# Mutating a nanobody against a PepSY domain-containing protein

The target is a PepSY domain-containing protein from Hymenobacter: MSSIPSRQPASTAAAASTEAQARAAVVRFVMQQPNAALYQLDSARVLEVDDHWQILVPRTDWAGRMPNKAAFDVDKQTGAVSPLAVK

The starting nanobody, numbered sequentially along its chain: QVQLQESGGGLVQAGGSLRLSCAVSGSIDSFDVLGWYRQAPGKQREFVASIIAGIYTKYRDSVKGRFTISRDNAKNTVYLQMNSLKPEDTAVYYCNAAKMSPTDTSKSERYWGQGTQVTVSS

The two are predicted to dock like this:
Amino acid sequence: MSSIPSRQPASTAAAASTEAQARAAVVRFVMQQPNAALYQLDSARVLEVDDHWQILVPRTDWAGRMPNKAAFDVDKQTGAVSPLAVK
Amino acid sequence: QVQLQESGGGLVQAGGSLRLSCAVSGSIDSFDVLGWYRQAPGKQREFVASIIAGIYTKYRDSVKGRFTISRDNAKNTVYLQMNSLKPEDTAVYYCNAAKMSPTDTSKSERYWGQGTQVTVSS
Repeated sequence: MSSIPSRQPASTAAAASTEAQARAAVVRFVMQQPNAALYQLDSARVLEVDDHWQILVPRTDWAGRMPNKAAFDVDKQTGAVSPLAVK
Repeated sequence: QVQLQESGGGLVQAGGSLRLSCAVSGSIDSFDVLGWYRQAPGKQREFVASIIAGIYTKYRDSVKGRFTISRDNAKNTVYLQMNSLKPEDTAVYYCNAAKMSPTDTSKSERYWGQGTQVTVSS
């Protein structure tokens, strides 16, 4: 009997082919964080880059800083949310 | 209106380097995303690199570690440093700037340059 990968991917999201779906994915991601209240989700900016969404969410504690927005990459096909990091 | 002008393209041998510049006629701080795309003959335009929210960077996997996007706010210029060039990198490279529409948060305003040719010979 051949070995096959049997693990289902852990999924927190469905496909995010629309901006509304991408926003919802980021809301779910942020609401799992202990500091969720600091994210100004209603002021989020959404831009399409390649086959992904970039969701920019201001943080109240980052006013006047660089960066002043948290950035999230959302894969349109999987809905996977990845916070972007400063290099 | 907003104008983007690329420069720095040319012919280079594989393994070589080029630095592309994109001069922006307005303040680059007003854009949510600044980036580079490319298109080879007969292919769809593809993403190369972006700066997001002024500081976060994203790269196409095939250029990661070889290409570096950067900006100079004082010169309102975006750069793409391309190292270890391969024939597969041959394309017209386009600068792109985008910001969210003020009237529809589900739309962006996008501006494109005219492109600069990069040709990598084997």

Every structure and binding effect here is a computed prediction, not a measurement.

## D32A, I55L, Y56L and R110Y

In the nanobody's CDR1, D32 forms a salt bridge with target R45. In CDR2, I55 and Y56 pack against target loop residues including P67 and V86, while CDR3's R110 hydrogen-bonds to the backbone of target E48. With all four replaced, would the variant bind more or less tightly than its parent sequence, the starting nanobody?

Predicted binding is far weaker, and no reliable complex emerges. With so many contacts altered together, no single mutation can be blamed.

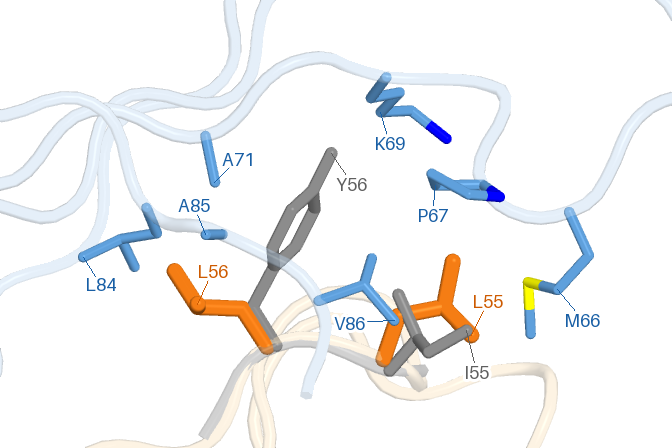
Y56L and I55L, laid onto the parent's pose near target M66, P67 and V86, with old side chains gray, new ones orange and target residues blue. In every panel, a dashed line is a polar contact in that particular model; a bond that most other predictions lack is treated as absent in the text.

## D32A, V33F, I55L and S106R

Alongside D32 and I55, this variant changes CDR1's V33, which rests on target L47 and V49, and CDR3's S106, which grazes target E19. Is complex formation favored?

It is strongly disfavored in the prediction, which cannot place the nanobody. Losing the salt bridge while adding bulk next door may be responsible.

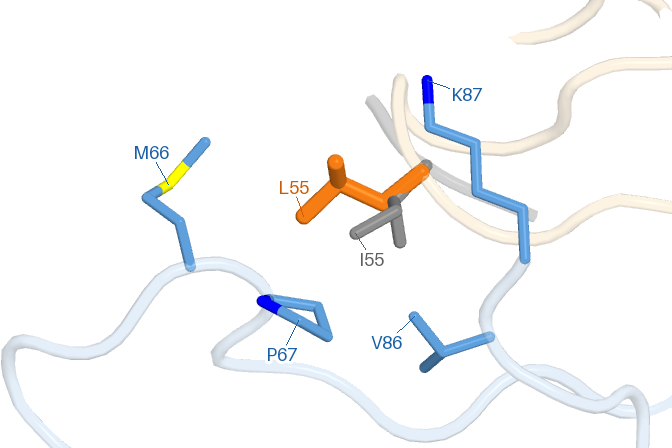
I55L near target M66, P67, V86 and K87.

## D32S

Besides pairing with target R45, D32 packs against target strand residues L47 and L56. What is the verdict on serine alone?

Unfavorable: predicted binding goes down. S32 keeps only the L47 contact. Hydrogen bonds appear elsewhere, but R110 loses its bond to target E48. A short, neutral side chain probably cannot replace a carboxylate facing an arginine.

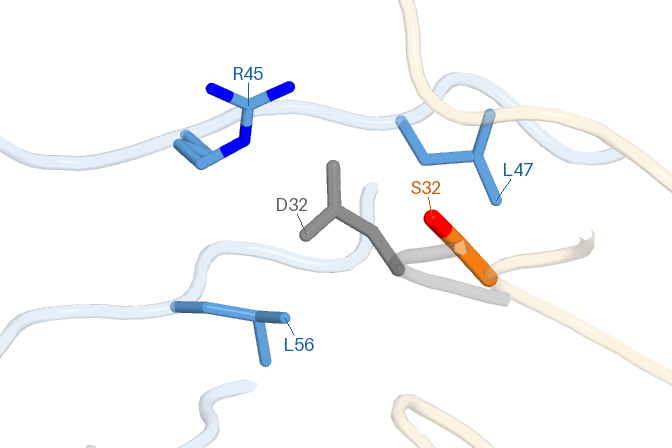
D32S beside target R45, L47 and L56.

## Y56R

The nanobody's Y56 lies against target P67, A71, L84, A85 and V86 and hydrogen-bonds to the backbone of K69. Does arginine outperform it?

No, the variant is predicted to underperform badly, with no dependable pose. This largely nonpolar patch likely suits a broad aromatic ring much better than a flexible, charged chain.

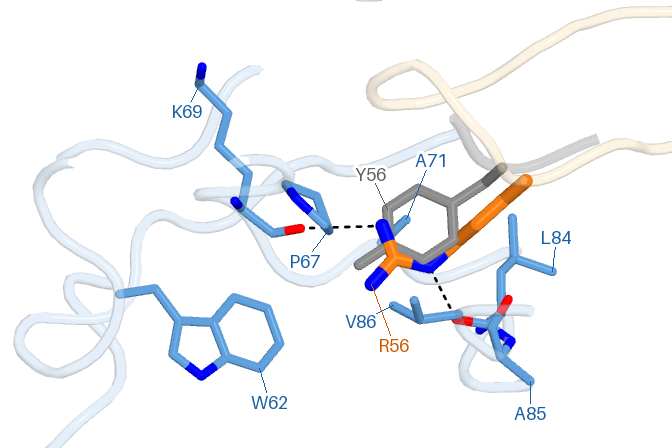
Y56R among target P67, K69, A71, L84 and V86.

## I55V, K99Y and T103S

I55 packs against target M66, P67 and V86. In CDR3, K99 only brushes target L47, and T103 has no lasting contact. Is this variant a better or worse binder?

It is predicted to be far better and becomes the parent sequence. V55 retains M66 and P67, Y99 makes no stable contact, and S103 hydrogen-bonds to the backbone of target D42. The nanobody's M100 gains a backbone hydrogen bond to target R45 and packing on Q54. CDR3 may be better seated, though the credit cannot be divided among the mutations.

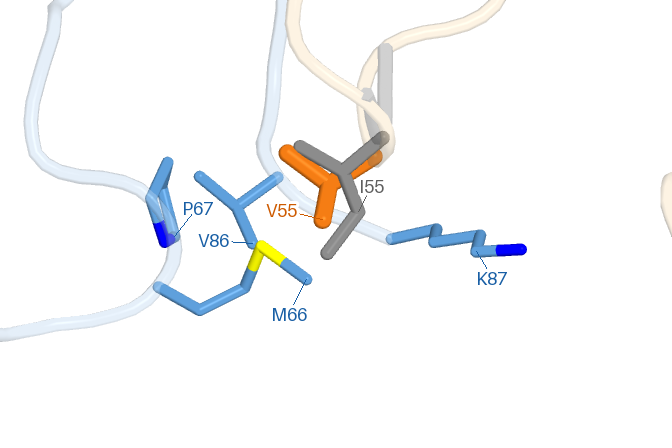
I55V near target M66, P67, V86 and K87.

## I52Y, V55A, S101Y and S103D

In CDR2, I52 rests on target Q54 and L56, and V55 on M66 and P67. In CDR3, S103 bonds to target D42, while S101 hydrogen-bonds to target helix residues E19 and R23 and pairs backbones with V46. Do these mutations favor the complex?

They are predicted to disfavor it heavily, leaving its arrangement uncertain. The tyrosines may crowd close-fitting sites, and D103 could be repelled by target D42.

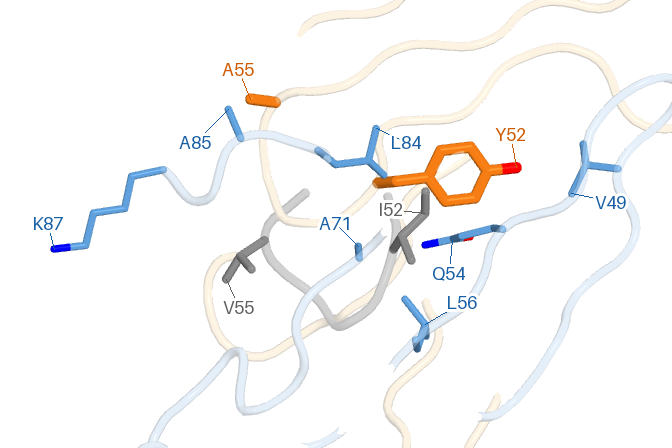
I52Y and V55A near target Q54, L56 and L84.

## D32N, P102T and R110Q

D32 pairs with target R45, the backbone of CDR3's P102 bonds to target R23, and R110 contacts target L47 and the E48 backbone. What verdict does this trio earn?

A very unfavorable one: predicted binding drops, and no convincing pose remains. The amides are polar but uncharged, so N32 cannot form the salt bridge, one plausible cause among several.

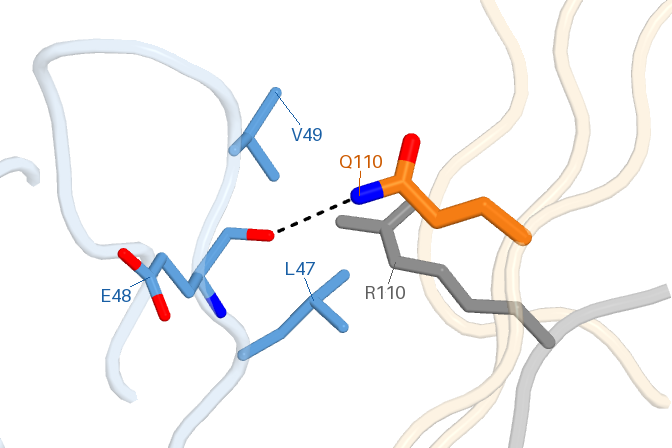
R110Q beside target L47, E48 and V49.

## S50K, K58E, S108V and R110K

In CDR2, S50 hydrogen-bonds to target Q54 and K58 forms a salt bridge with target D73. CDR3's S108 skims target V46 and L47, and R110 holds the E48 backbone. Does the variant beat the parent sequence?

No, it is predicted to fall far short, without a trustworthy complex. E58 would face another negative charge, and lysine may be too long for position 50.

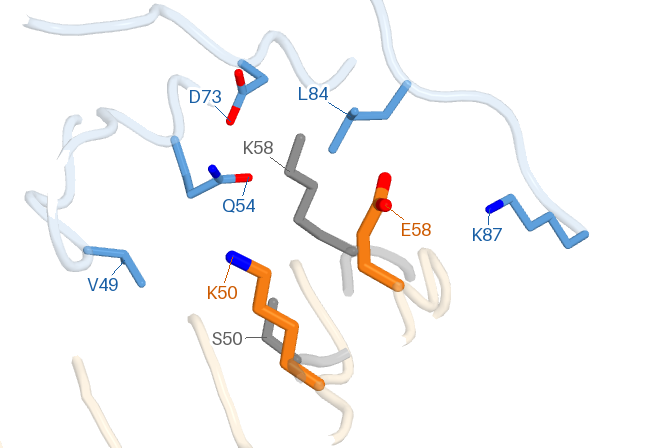
K58E and S50K near target Q54 and D73.

## V55L, Y56N, S101R and S106G

V55 and Y56 cover the target patch around P67, S101 bonds to target E19, R23 and V46, and S106 sits at the fringe of E19. Would this variant bind better or worse than the parent sequence?

Far worse, according to the prediction, which finds no settled binding mode. Asparagine offers little of tyrosine's packing surface, and arginine may not fit where serine did.

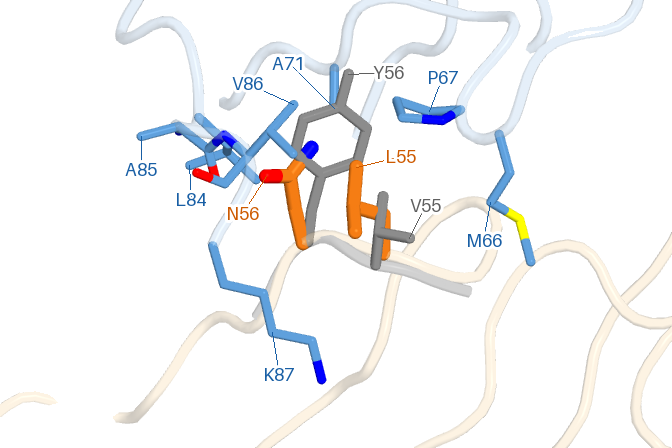
Y56N and V55L, laid onto the parent's pose near target M66, P67, L84 and V86.

## T57I

CDR2's T57 has no persistent contact with the target. Is the complex favored by isoleucine here?

It is predicted to be strongly disfavored. I57 packs against target K87, and the nanobody's T105 bonds to target E19, but S101 loses its bonds to E19, R23 and V46. Those losses may explain the drop, although the contacts do not show why a CDR2 mutation disturbs CDR3.

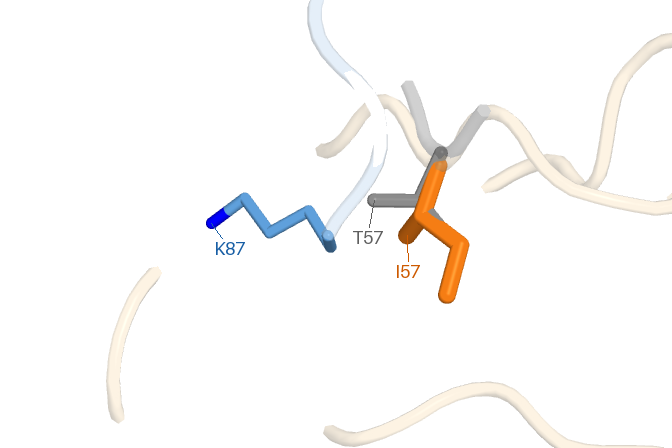
T57I beside target K87.

## V33L, K58H and S103Y

V33 packs on target L47, K58 pairs with target D73, and S103 bonds to the backbone of target D42. What is the verdict on these replacements?

Unfavorable, with a large predicted loss. L33 still touches L47, and H58 trades the salt bridge for a hydrogen bond and packing on D73 and L84. Y103 finds no steady partner, M100 leaves target Q54 and L56, and S101 loses target E19. A loosened CDR3 may contribute.

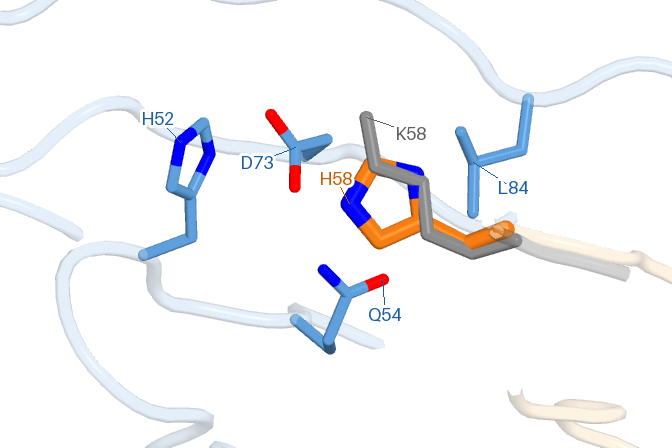
K58H among target H52, Q54, D73 and L84.

## R110Y

R110 lies against target L47 and hydrogen-bonds to the backbone of E48. Can tyrosine outperform it?

No, predicted binding is much weaker. Y110 keeps the packing but loses the hydrogen bond. Despite new contacts, including a salt bridge from D32 to target K69, the nanobody's A98, M100 and S101 each lose a partner. Arginine's long reach to the strand backbone probably helps position CDR3.

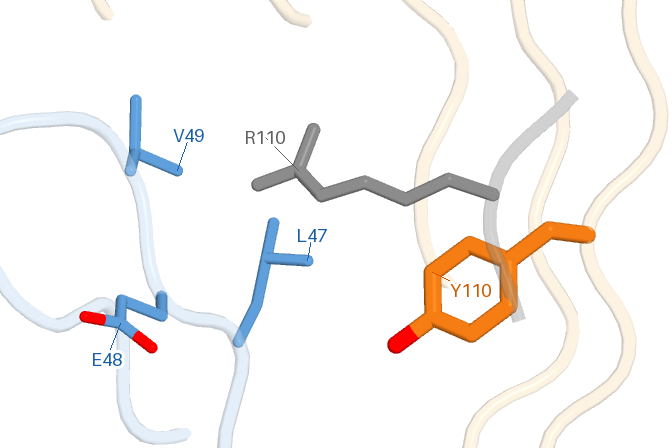
R110Y beside target L47, E48 and V49.

## V55Y, Y56R, S101G and P102I

V55 and Y56 pack around target P67, while S101 and P102 both hydrogen-bond to target R23. Is the variant better or worse?

Its predicted binding is far worse, with no credible pose. Y56R was already damaging alone and may suffice to explain this. Glycine also removes the hydroxyl at position 101.

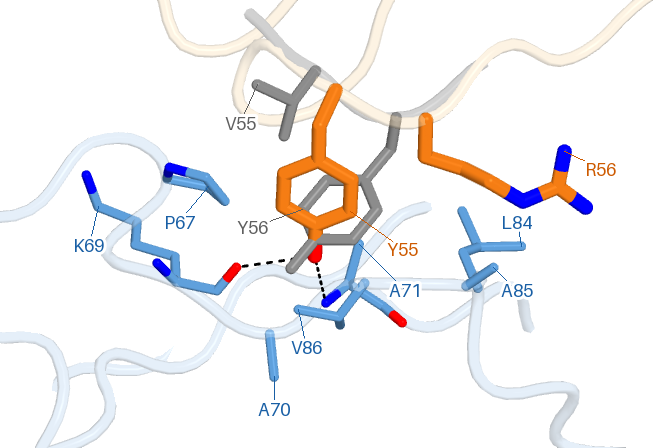
Y56R and V55Y near target P67, A71, L84 and V86.

## V33A

CDR1's V33 packs against target L47. Does alanine favor or disfavor the complex?

The prediction favors it, and V33A joins the parent sequence. A33 hardly reaches L47, but CDR3's D104 now packs on target A20 and forms a salt bridge with R23, albeit close to the like-charged E19. A smaller residue may give CDR3 room to settle, consistent with the losses in variants carrying leucine or phenylalanine here.

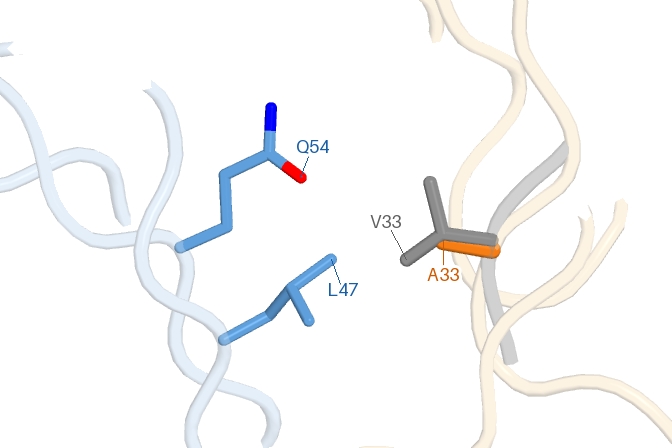
V33A near target L47 and Q54.

## Y56L, K58H and S108K

Y56 spans the target patch from P67 to V86, K58 pairs with target D73, and S108 lightly touches target V46 and L47. What verdict fits this variant?

Unfavorable: predicted binding falls sharply. The nanobody's L56 reaches only A71 and V86 and loses the bond to the K69 backbone. H58 just grazes Q54 and D73, and K108 makes no lasting contact. Being hydrophobic seems insufficient at position 56, though the other mutations may share the blame.

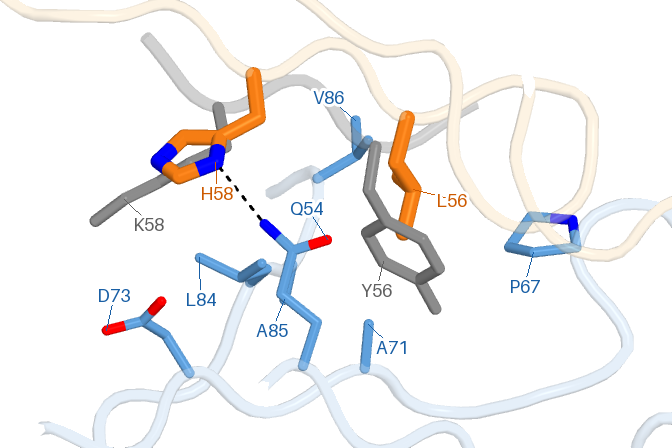
Y56L and K58H near target P67, A71, D73 and V86.

## T57I, P102A, D104I and S108A

T57 brushes target A85 and K87, P102 brushes R23, A44 and R45, and S108 brushes V46 and L47. D104 sits on target A20, between the attraction of R23 and the repulsion of E19. Does this variant outperform the parent sequence?

Yes, it is predicted to bind better, and all four mutations carry forward. I104 keeps the A20 packing and sheds both charge interactions, perhaps a worthwhile trade. The alanines remain peripheral, and I57 has no stable contact. T57I hurt alone in an earlier parent, so its effect may depend on context or be outweighed here.

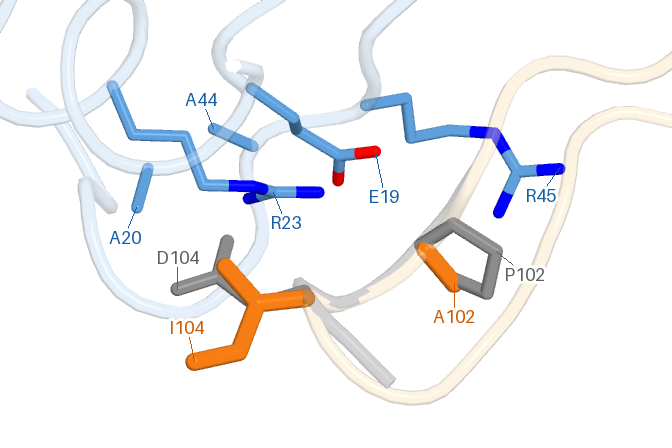
D104I and P102A near target E19, A20, R23, A44 and R45.

## I52V

I52 packs against target Q54 and L56. Is valine better or worse?

Neither: predicted binding is about the same, and the parent sequence keeps isoleucine. V52 loses Q54 but retains L56, suggesting that the leucine contact matters more.

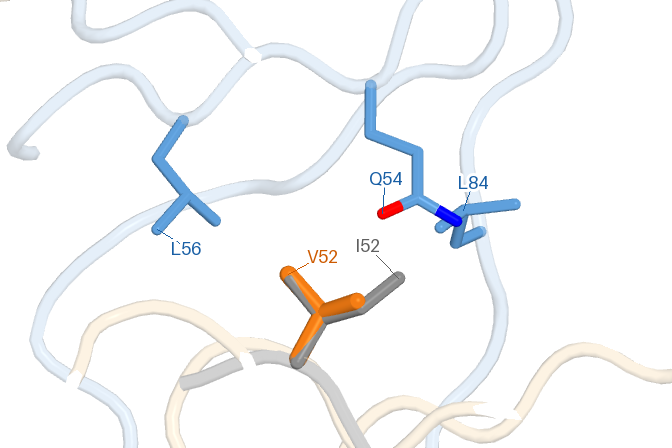
I52V near target Q54, L56 and L84.

## Y56V, S101M, A102K and I104Q

Y56 covers the target's nonpolar patch, S101 bonds to target E19, R23 and V46, A102 skims R23, A44 and R45, and I104 rests on A20. Do these mutations favor complex formation?

They strongly disfavor it in the prediction, and no clear pose is found. Valine would cover less of the patch, methionine lacks serine's hydroxyl, and K102 would approach two target arginines. Any of these could contribute.

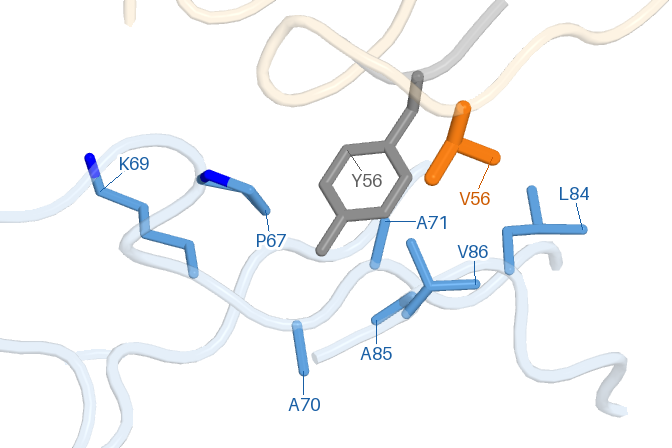
Y56V among target P67, A70, A71, L84 and V86.

## What this target wants from a binder

The best design carries V33A, I55V, T57I, K99Y, P102A, T103S, D104I and S108A. It has a confidently modelled interface and is predicted to bind far better than the starting nanobody.

Its sequence is: QVQLQESGGGLVQAGGSLRLSCAVSGSIDSFDALGWYRQAPGKQREFVASIIAGVYIKYRDSVKGRFTISRDNAKNTVYLQMNSLKPEDTAVYYCNAAYMSASITSKAERYWGQGTQVTVSS

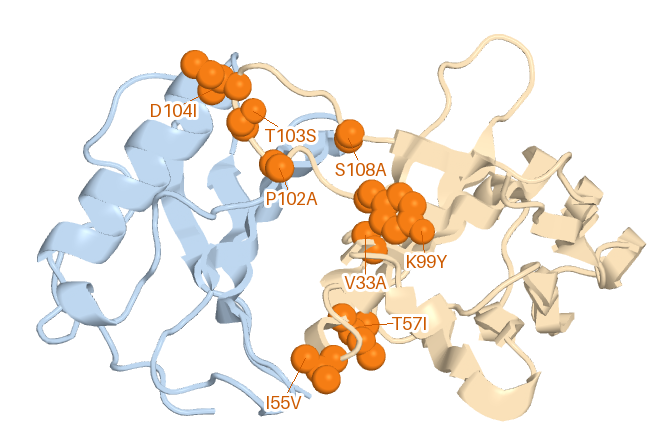
The final complex, with the target pale blue, the nanobody pale orange and side chains that differ from the start as orange spheres.

The predictions favor keeping three nanobody residues, each of which was costly to replace alone. Y56 lays an aromatic ring on the target's P67, A71, L84 and V86 and bonds to the K69 backbone. D32 supplies a negative charge for target R45, and R110 reaches the backbone of target E48.

Around these, they favor modest hydrophobic side chains: alanine at 33, isoleucine or valine at 52 against target L56, and valine at 55 against target M66 and P67. In CDR3, M100 packs across the target's strands, small polar S101 links E19, R23 and V46, and I104 rests on A20. The evidence at 55, 101 and 104 comes only from combined mutations, and M100 was never changed.

The predictions argue against losing the ring at 56, the charge at 32 or the backbone bond at 110, and more tentatively against bulk at 33 and 101 or an acid facing target D73. A new local contact is a poor guide on its own: the designs predicted to bind best also keep CDR3 seated against the target's helix and neighboring strand.